# Tuning a nanobody against a bacterial cytochrome c domain-containing protein

The starting design is a 116-residue nanobody set against a helix and neighbouring loops of a bacterial cytochrome c domain-containing protein. All structures and outcomes here are computed, with no binding measurement behind them.

Target: MSGIQWPRVKQILDGAMERWKTEHGRDAKMRGAHEGRISWNTKEDLATSSPYDKVLIDPDKVGNGRSAETNLIRILRGPIGGYRRMPSGGPYLTREEIEEIATWIDAGMPD

Starting design: EVQLVESGGGQVETGGSLRLSCQASGSFSSVFWYAWFRQRPGKEREFVATIIARNNKTTYGSSVKGRFTISRDNAKSTVYLQMNSLKPEDTAVYYCYALGRSGISWGQGTQVTVSS

Folding the sequences together gives this model.
């Protein structure tokens, strides 16, 4: 019921990036999924991300059960157009991790 | 938390213009983005426009793009929606919306009625 909150969402995203770095041998290339276009150091960073001029979390999809329509949830579940599933090349978030983030968006992105 | 109060609604003829205002008070420095939504009679709320607080990047719904403009005046803690070339289908209650650290805030809404 309550209360997936921002710290848990950050933990999930940070963990995904750590798994990615482990799988790819600590590749420090600038072409990772967080190439300065997607940041989640703070909730504000994630909430205002618009990689390639496409808003990651559309305002009209927050707090109303439509989190699955956000570009964030879509790209975590699979590719969108010409963009590969995030994180590029895997390992991907588990279904459960993605559902936690979706639930958080549907709850209005609480702290 | 942020409190939002809309004003500027009213009745206007097709082709006319209105400017809506949304006064923000409280912890407005914690707002990530402001938006306008509207609810037409018998319909669900729908997105109209958004503006990101820290860089003023804007996005519009397809039905209003080119006719409506969202803007901010930080000194007055106010978000505006300039609505031009109004059509009967723009008749709705317009809501101001903010997302910030404490989550979502909605205004109470202001009625816009566009007559033929």

Numbering runs sequentially along each chain, without an antibody scheme. The binder's CDR1 and CDR2 loops meet the target helix from Lys43 to Thr48. Binder Trp33, Thr50 and Tyr97 gather around target Pro59, while framework Phe37 and Phe47 rest on target Asp60. CDR3 reaches from target Lys43 to Gly108 and Met109.

Each candidate carries swaps in the incumbent, the best binder so far, and replaces it only by ranking better.

## The CDR2 and CDR3 contacts

K57R changes a CDR2 lysine that forms a salt bridge with target Asp53. The candidate ranks about level with the incumbent. Arg57 makes the same bridge, so either positive side chain seems adequate in this setting.

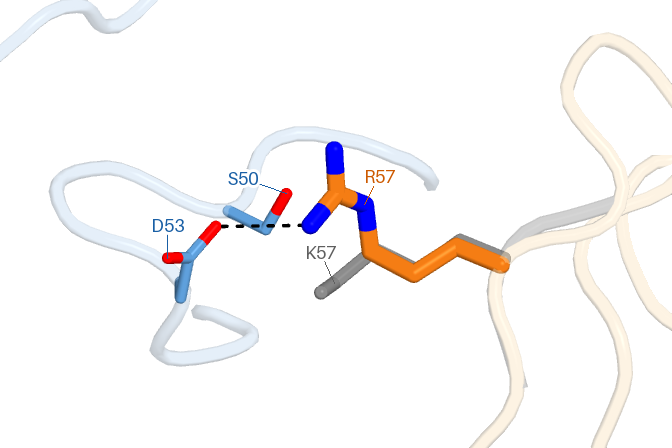
K57R beside target Ser50 and Asp53, with the old side chain gray, the new one orange and target residues blue. These views use one predicted model apiece and draw its polar contacts as dashes; the description keeps to bonds found in a majority of the models.

I104T puts a smaller, polar residue in place of the CDR3 isoleucine that leans on target Val62 and Gly108. Predicted affinity falls sharply. The binder has no reliable placement, perhaps because this design depends on the nonpolar contact with Val62.

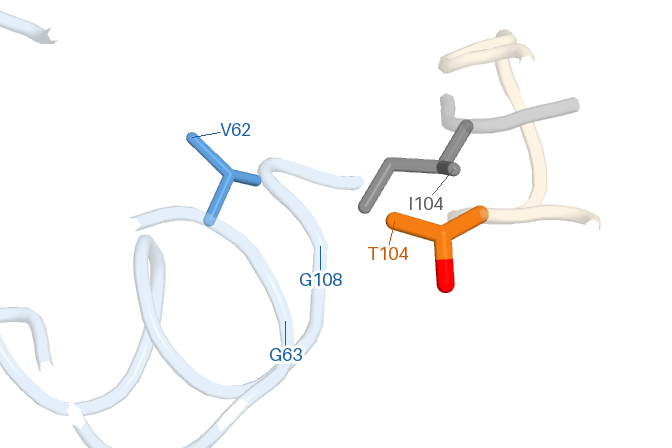
I104T with target Val62, Gly63 and Gly108.

G100W adds a large aromatic side chain where the CDR3 backbone hydrogen-bonds to target Lys43. The candidate is far inferior by the score, and its position on the target is uncertain. Glycine allows backbone shapes that other residues resist, and the loop may use that freedom.

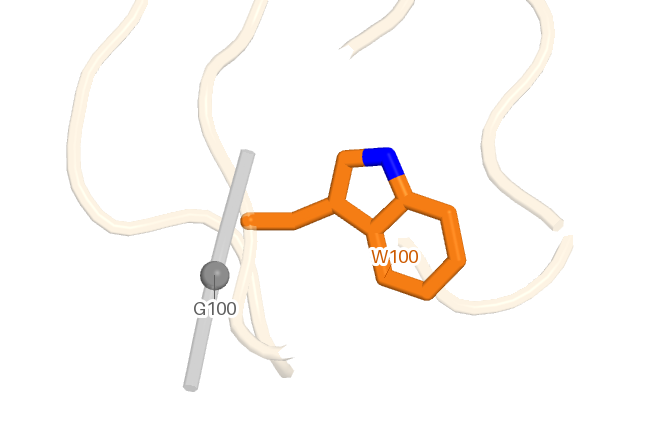
G100W, with no target residue near enough to draw.

R54L replaces a CDR2 arginine that lies against target Glu44, forms a salt bridge with Asp45 and hydrogen-bonds to Thr48. The swap is predicted to destabilize the complex greatly. No dependable pose emerges. Leucine offers neither charge nor a side-chain hydrogen bond, which probably makes it a poor partner for this acidic helix.

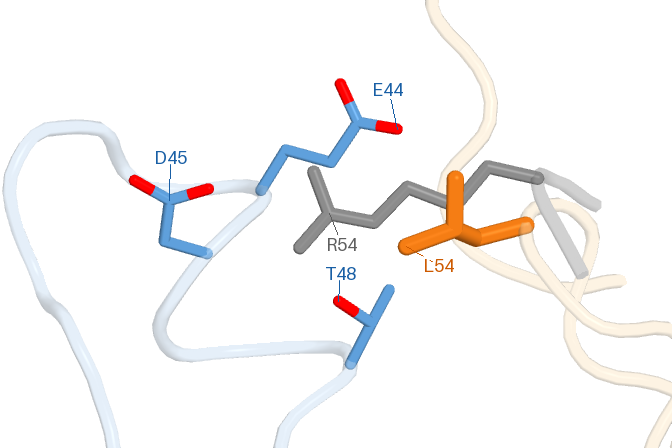
R54L with target Glu44, Asp45 and Thr48.

I104S trims the isoleucine touching target Val62 and Gly108 to a small polar side chain. The candidate ranks far worse, with its binding geometry unresolved. As with threonine, lost nonpolar surface is a plausible cause in the starting design.

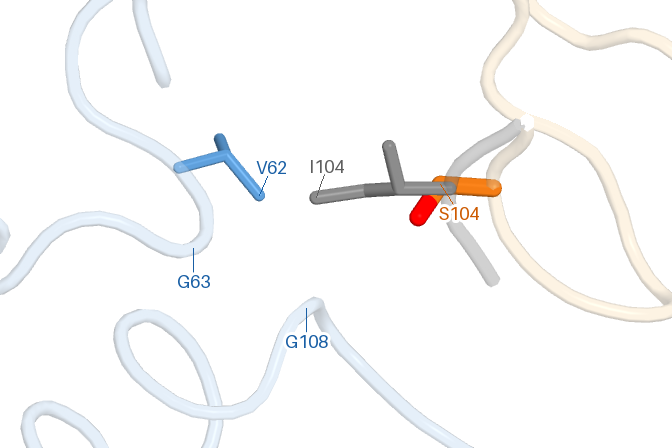
I104S laid onto the earlier design's pose, with target Val62, Gly63 and Gly108.

A53P places proline in CDR2 at an alanine with no lasting target contact. Predicted affinity is about unchanged. Pro53 also stays clear of the target, and although binder Trp33 gains a contact with target Ile57, no clear benefit follows.

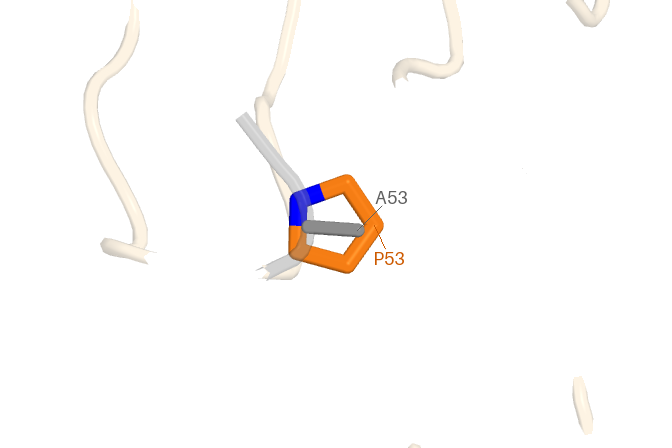
A53P, with no target residue within drawing range.

A53L+K57R+I104T changes that same alanine, the lysine paired with target Asp53, and the isoleucine against target Val62 and Gly108. The combination is far inferior by the score and cannot be placed with confidence. I104T is the likeliest cause, since it does similar harm alone.

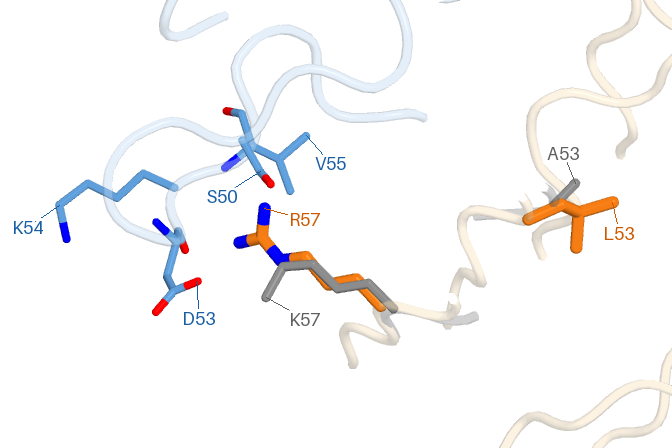
K57R and A53L laid onto the earlier design's pose, with target Ser50, Asp53, Lys54 and Val55.

G100Q gives a flexible, neutral side chain to the glycine whose backbone bonds to target Lys43. Predicted affinity falls, though less than with tryptophan. The new contacts are uncertain, but the loss suggests that aromatic bulk is not the only difficulty here.

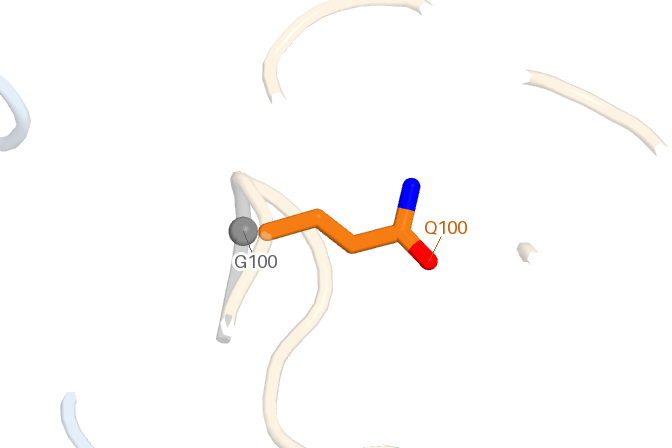
G100Q, with no target residue close enough to show.

G100R brings a positive charge to the same glycine, the backbone partner of target Lys43. This candidate ranks worse and lacks a trustworthy pose. Repulsion from the lysine could not explain the glutamine and tryptophan results, whereas a disturbed loop shape could explain all three. The starting design remains the incumbent.

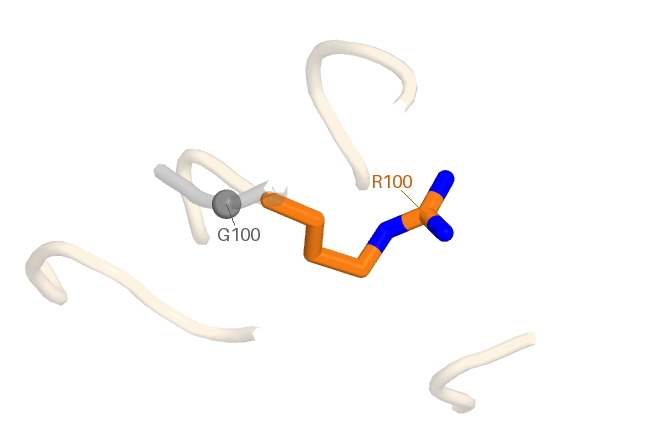
G100R, with no target residue near enough to appear.

## Loop residues in and beside the interface

Y34V+N56G+K57R alters two residues without steady target contacts, Tyr34 in CDR1 and Asn56 in CDR2, along with the lysine bridging to target Asp53. The candidate is superior by the score and becomes the incumbent.

Val34 and Gly56 stay off the target, while Arg57 hydrogen-bonds to target Ser50. Elsewhere, binder Ile104 gains a backbone hydrogen bond with target Gly108 and leaves Val62, and binder Phe32 leaves target Ala47. The binder seems to settle differently, possibly through a smaller side chain at 34 or a freer turn at 56. K57R alone makes little difference, and no single swap can take the credit.

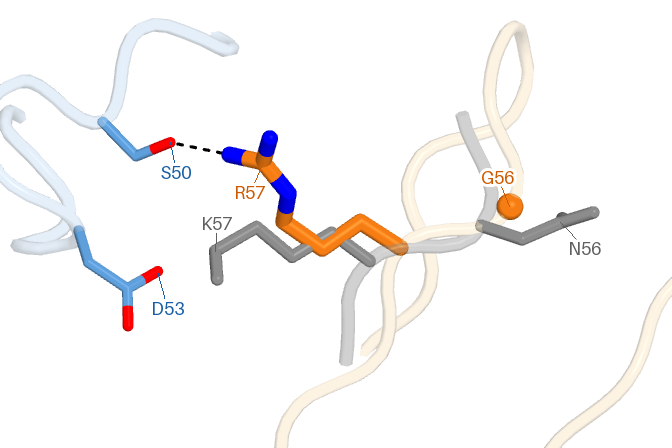
K57R and N56G with target Ser50 and Asp53.

S102I enlarges a CDR3 serine that only grazes target Lys43, Pro110 and Asp111. The ranking hardly moves, so serine stays. Ile102 forms a hydrogen bond with Asp111, but it joins the two backbones and makes no direct use of the added nonpolar bulk.

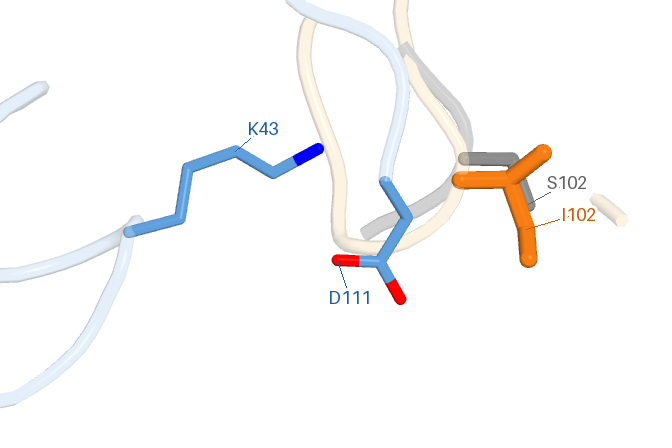
S102I with target Lys43 and Asp111.

A53L lengthens the CDR2 alanine, which still has no regular target partner. The swap is predicted to stabilize the complex and is carried forward. Leu53 makes no steady contact either, so the contacts do not explain the gain.

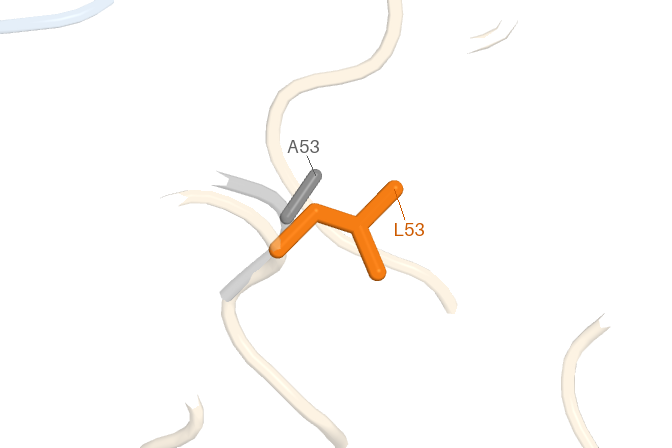
A53L, with no target residue close enough to draw.

R57K restores lysine where the incumbent's arginine now both hydrogen-bonds to target Ser50 and pairs with Asp53. Predicted affinity holds about steady, and arginine stays. Lys57 only brushes those residues, which suggests that this incumbent does not rely heavily on either bond.

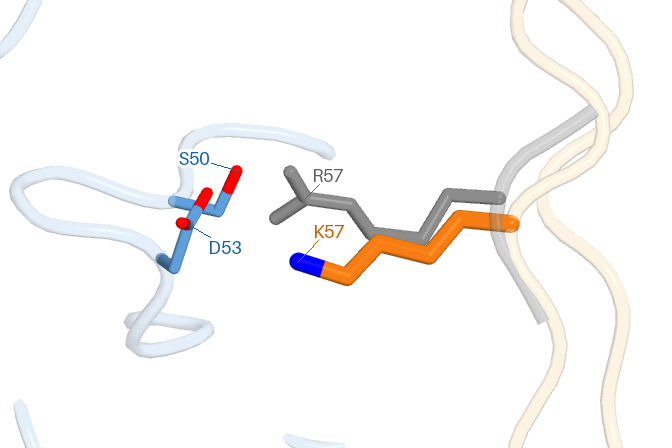
R57K with target Ser50 and Asp53.

## CDR3 and the target's C-terminal stretch

R101E reverses the charge of a residue whose backbone hydrogen-bonds to target Lys43. The candidate is inferior by the score. The backbone bond survives, but Glu101 lies near target Asp111, and repulsion between the two acids is the likely cost.

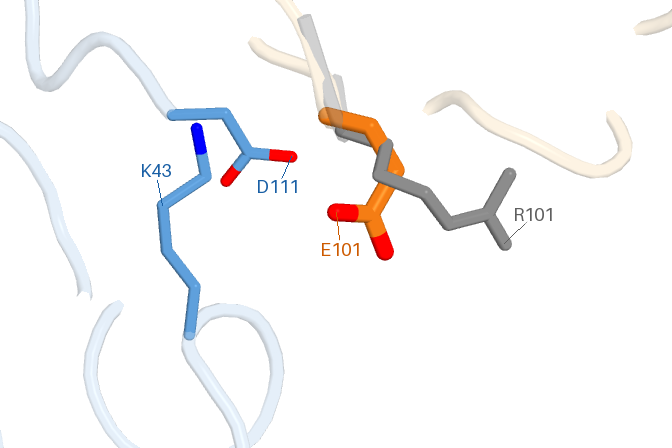
R101E with target Lys43 and Asp111.

I104T now acts on an isoleucine that rests on target Gly108 alone. Predicted affinity rises, and the candidate becomes the incumbent. Thr104 keeps that contact and makes a backbone-to-backbone hydrogen bond with Gly108, while binder Arg57 gains a hydrogen bond to the backbone of target Asp53.

With the Val62 contact already gone, a smaller branched residue may have little to lose and may let the backbones meet. This incumbent differs from the poorly ranked A53L+K57R+I104T candidate only by Y34V+N56G, so a pair of swaps without steady target contacts can change what the interface accepts.

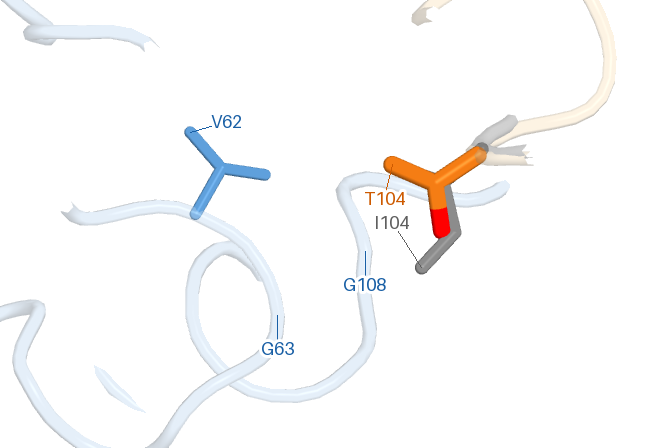
I104T beside target Val62, Gly63 and Gly108.

## Around the target helix and adjoining loops

F32Y+W33Y+R54P changes three contact residues. Binder Phe32 lies on target Lys43 and Glu44, Trp33 covers target Pro59 and Val62, and Arg54 engages target Glu44, Asp45 and Thr48. The set is predicted to destabilize the complex severely, and no credible pose results. Losing the arginine is a plausible cause given R54L, but the aromatic swaps cannot be judged separately.

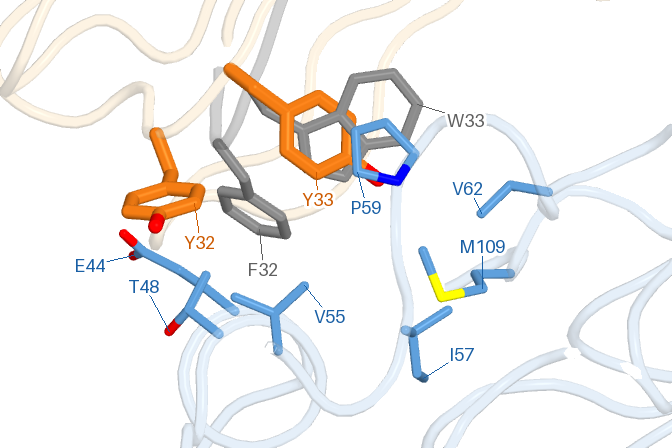
F32Y and W33Y with target residues including Glu44, Thr48, Pro59 and Val62.

R57K now removes an arginine that hydrogen-bonds to target Ser50 and holds Asp53 by both backbone and charge. Predicted affinity falls steeply. Lys57 keeps no steady contact. Arginine's broad guanidinium group can serve several partners at once, and this incumbent may depend on that network more than earlier ones do.

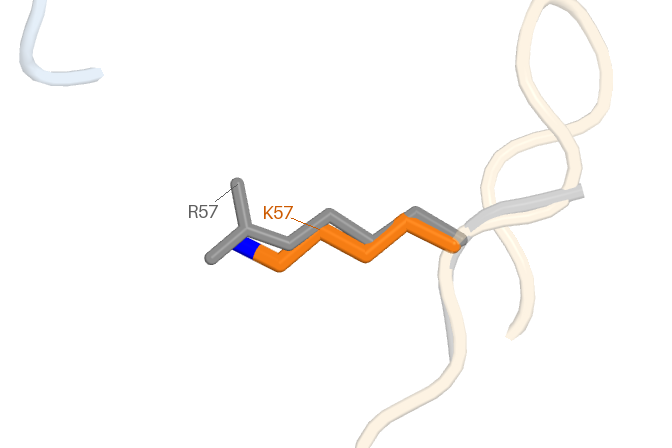
R57K with the old binder laid onto the new pose and no target residue near enough to draw.

I52L+R57K+G100D joins the same arginine swap to changes at the isoleucine touching target Thr48 and the glycine bonded to target Lys43. The candidate is about equal by the score and is not kept. Leu52 still touches Thr48, and Asp100 retains the backbone bond. Lys57 lies along target Ser50, Asp53 and Val55 and bridges to Asp53. Binder Arg54 adds packing against target Asp45, while Thr104 loses its backbone bond to target Gly108.

The companion swaps apparently offset the cost of lysine, though their shares are unknown. Glycine is also not indispensable at 100: an acid may suit the neighbourhood of Lys43 well enough to make up for lost flexibility.

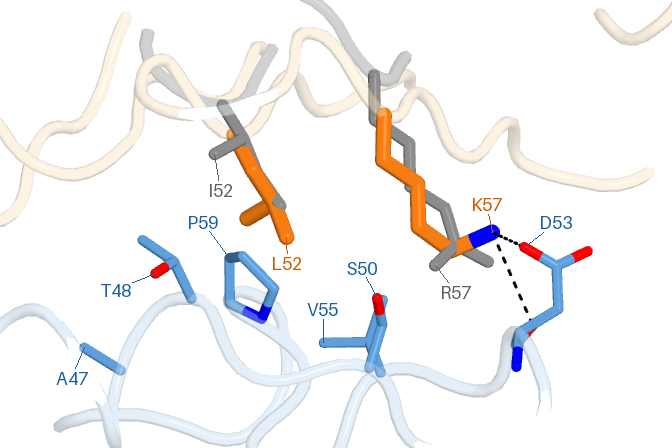
R57K and I52L with target residues including Thr48, Ser50, Asp53 and Val55.

L99I replaces the CDR3 leucine resting on target Met109 with its isomer. The candidate ranks far worse, and its placement is unreliable. Size and nonpolar character are preserved, so shape is the probable issue: isoleucine branches nearer the backbone and may fit the methionine or the loop less well.

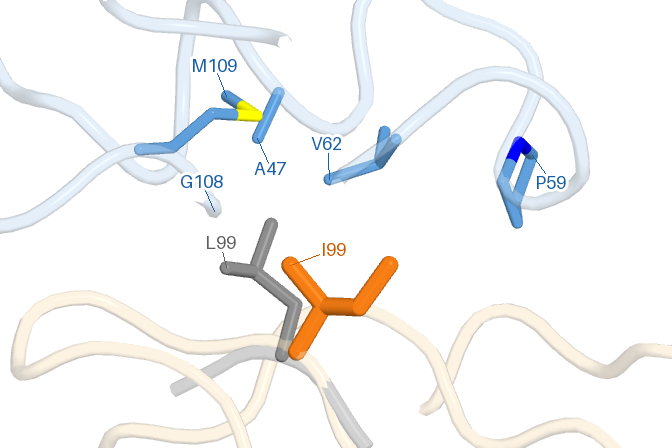
L99I laid onto the earlier design's pose, with target Ala47, Pro59, Val62, Gly108 and Met109.

## The interface as a whole

The best design carries Y34V+A53L+N56G+K57R+I104T. It ranks far better than the start, and its interface is predicted with moderate confidence.

Final design: EVQLVESGGGQVETGGSLRLSCQASGSFSSVFWVAWFRQRPGKEREFVATIILRNGRTTYGSSVKGRFTISRDNAKSTVYLQMNSLKPEDTAVYYCYALGRSGTSWGQGTQVTVSS

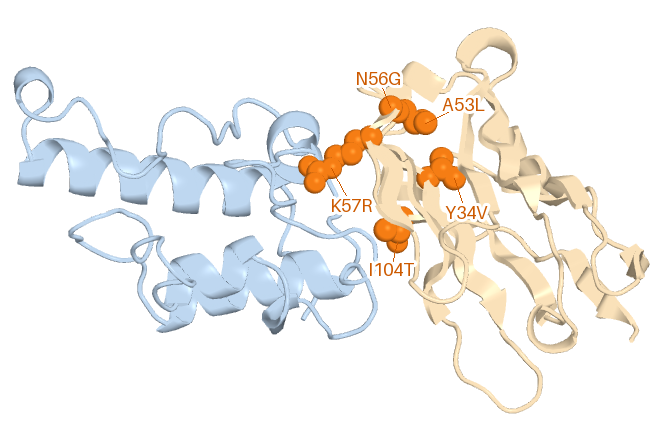
The final complex, with the target pale blue, the binder pale orange and side chains that differ from the start as orange spheres.

The predictions favor a binder that meets the target's acids with positive side chains: Arg54 for target Asp45 and nearby Thr48, and Arg57 for target Asp53 and Ser50. Lysine at 57 serves only in some backgrounds. They also favor leucine at binder position 99, against target Met109.

The favored design keeps binder Phe32 and Ile52 on the helix, with Trp33, Phe37, Phe47, Thr50 and Tyr97 along the target's Pro59 to Val62 stretch, though none of these is tested alone. Binder positions 100 and 101 hold target Lys43 through their backbones, as 104 does Gly108. Position 104 prefers isoleucine in the starting design, where it touches target Val62, and threonine once Val34, Leu53, Gly56 and Arg57 are present.

The changes to avoid, by these predictions, are removing the arginine at 54, branching next to the backbone at 99, long or bulky side chains at 100, and an acid at 101 beside target Asp111.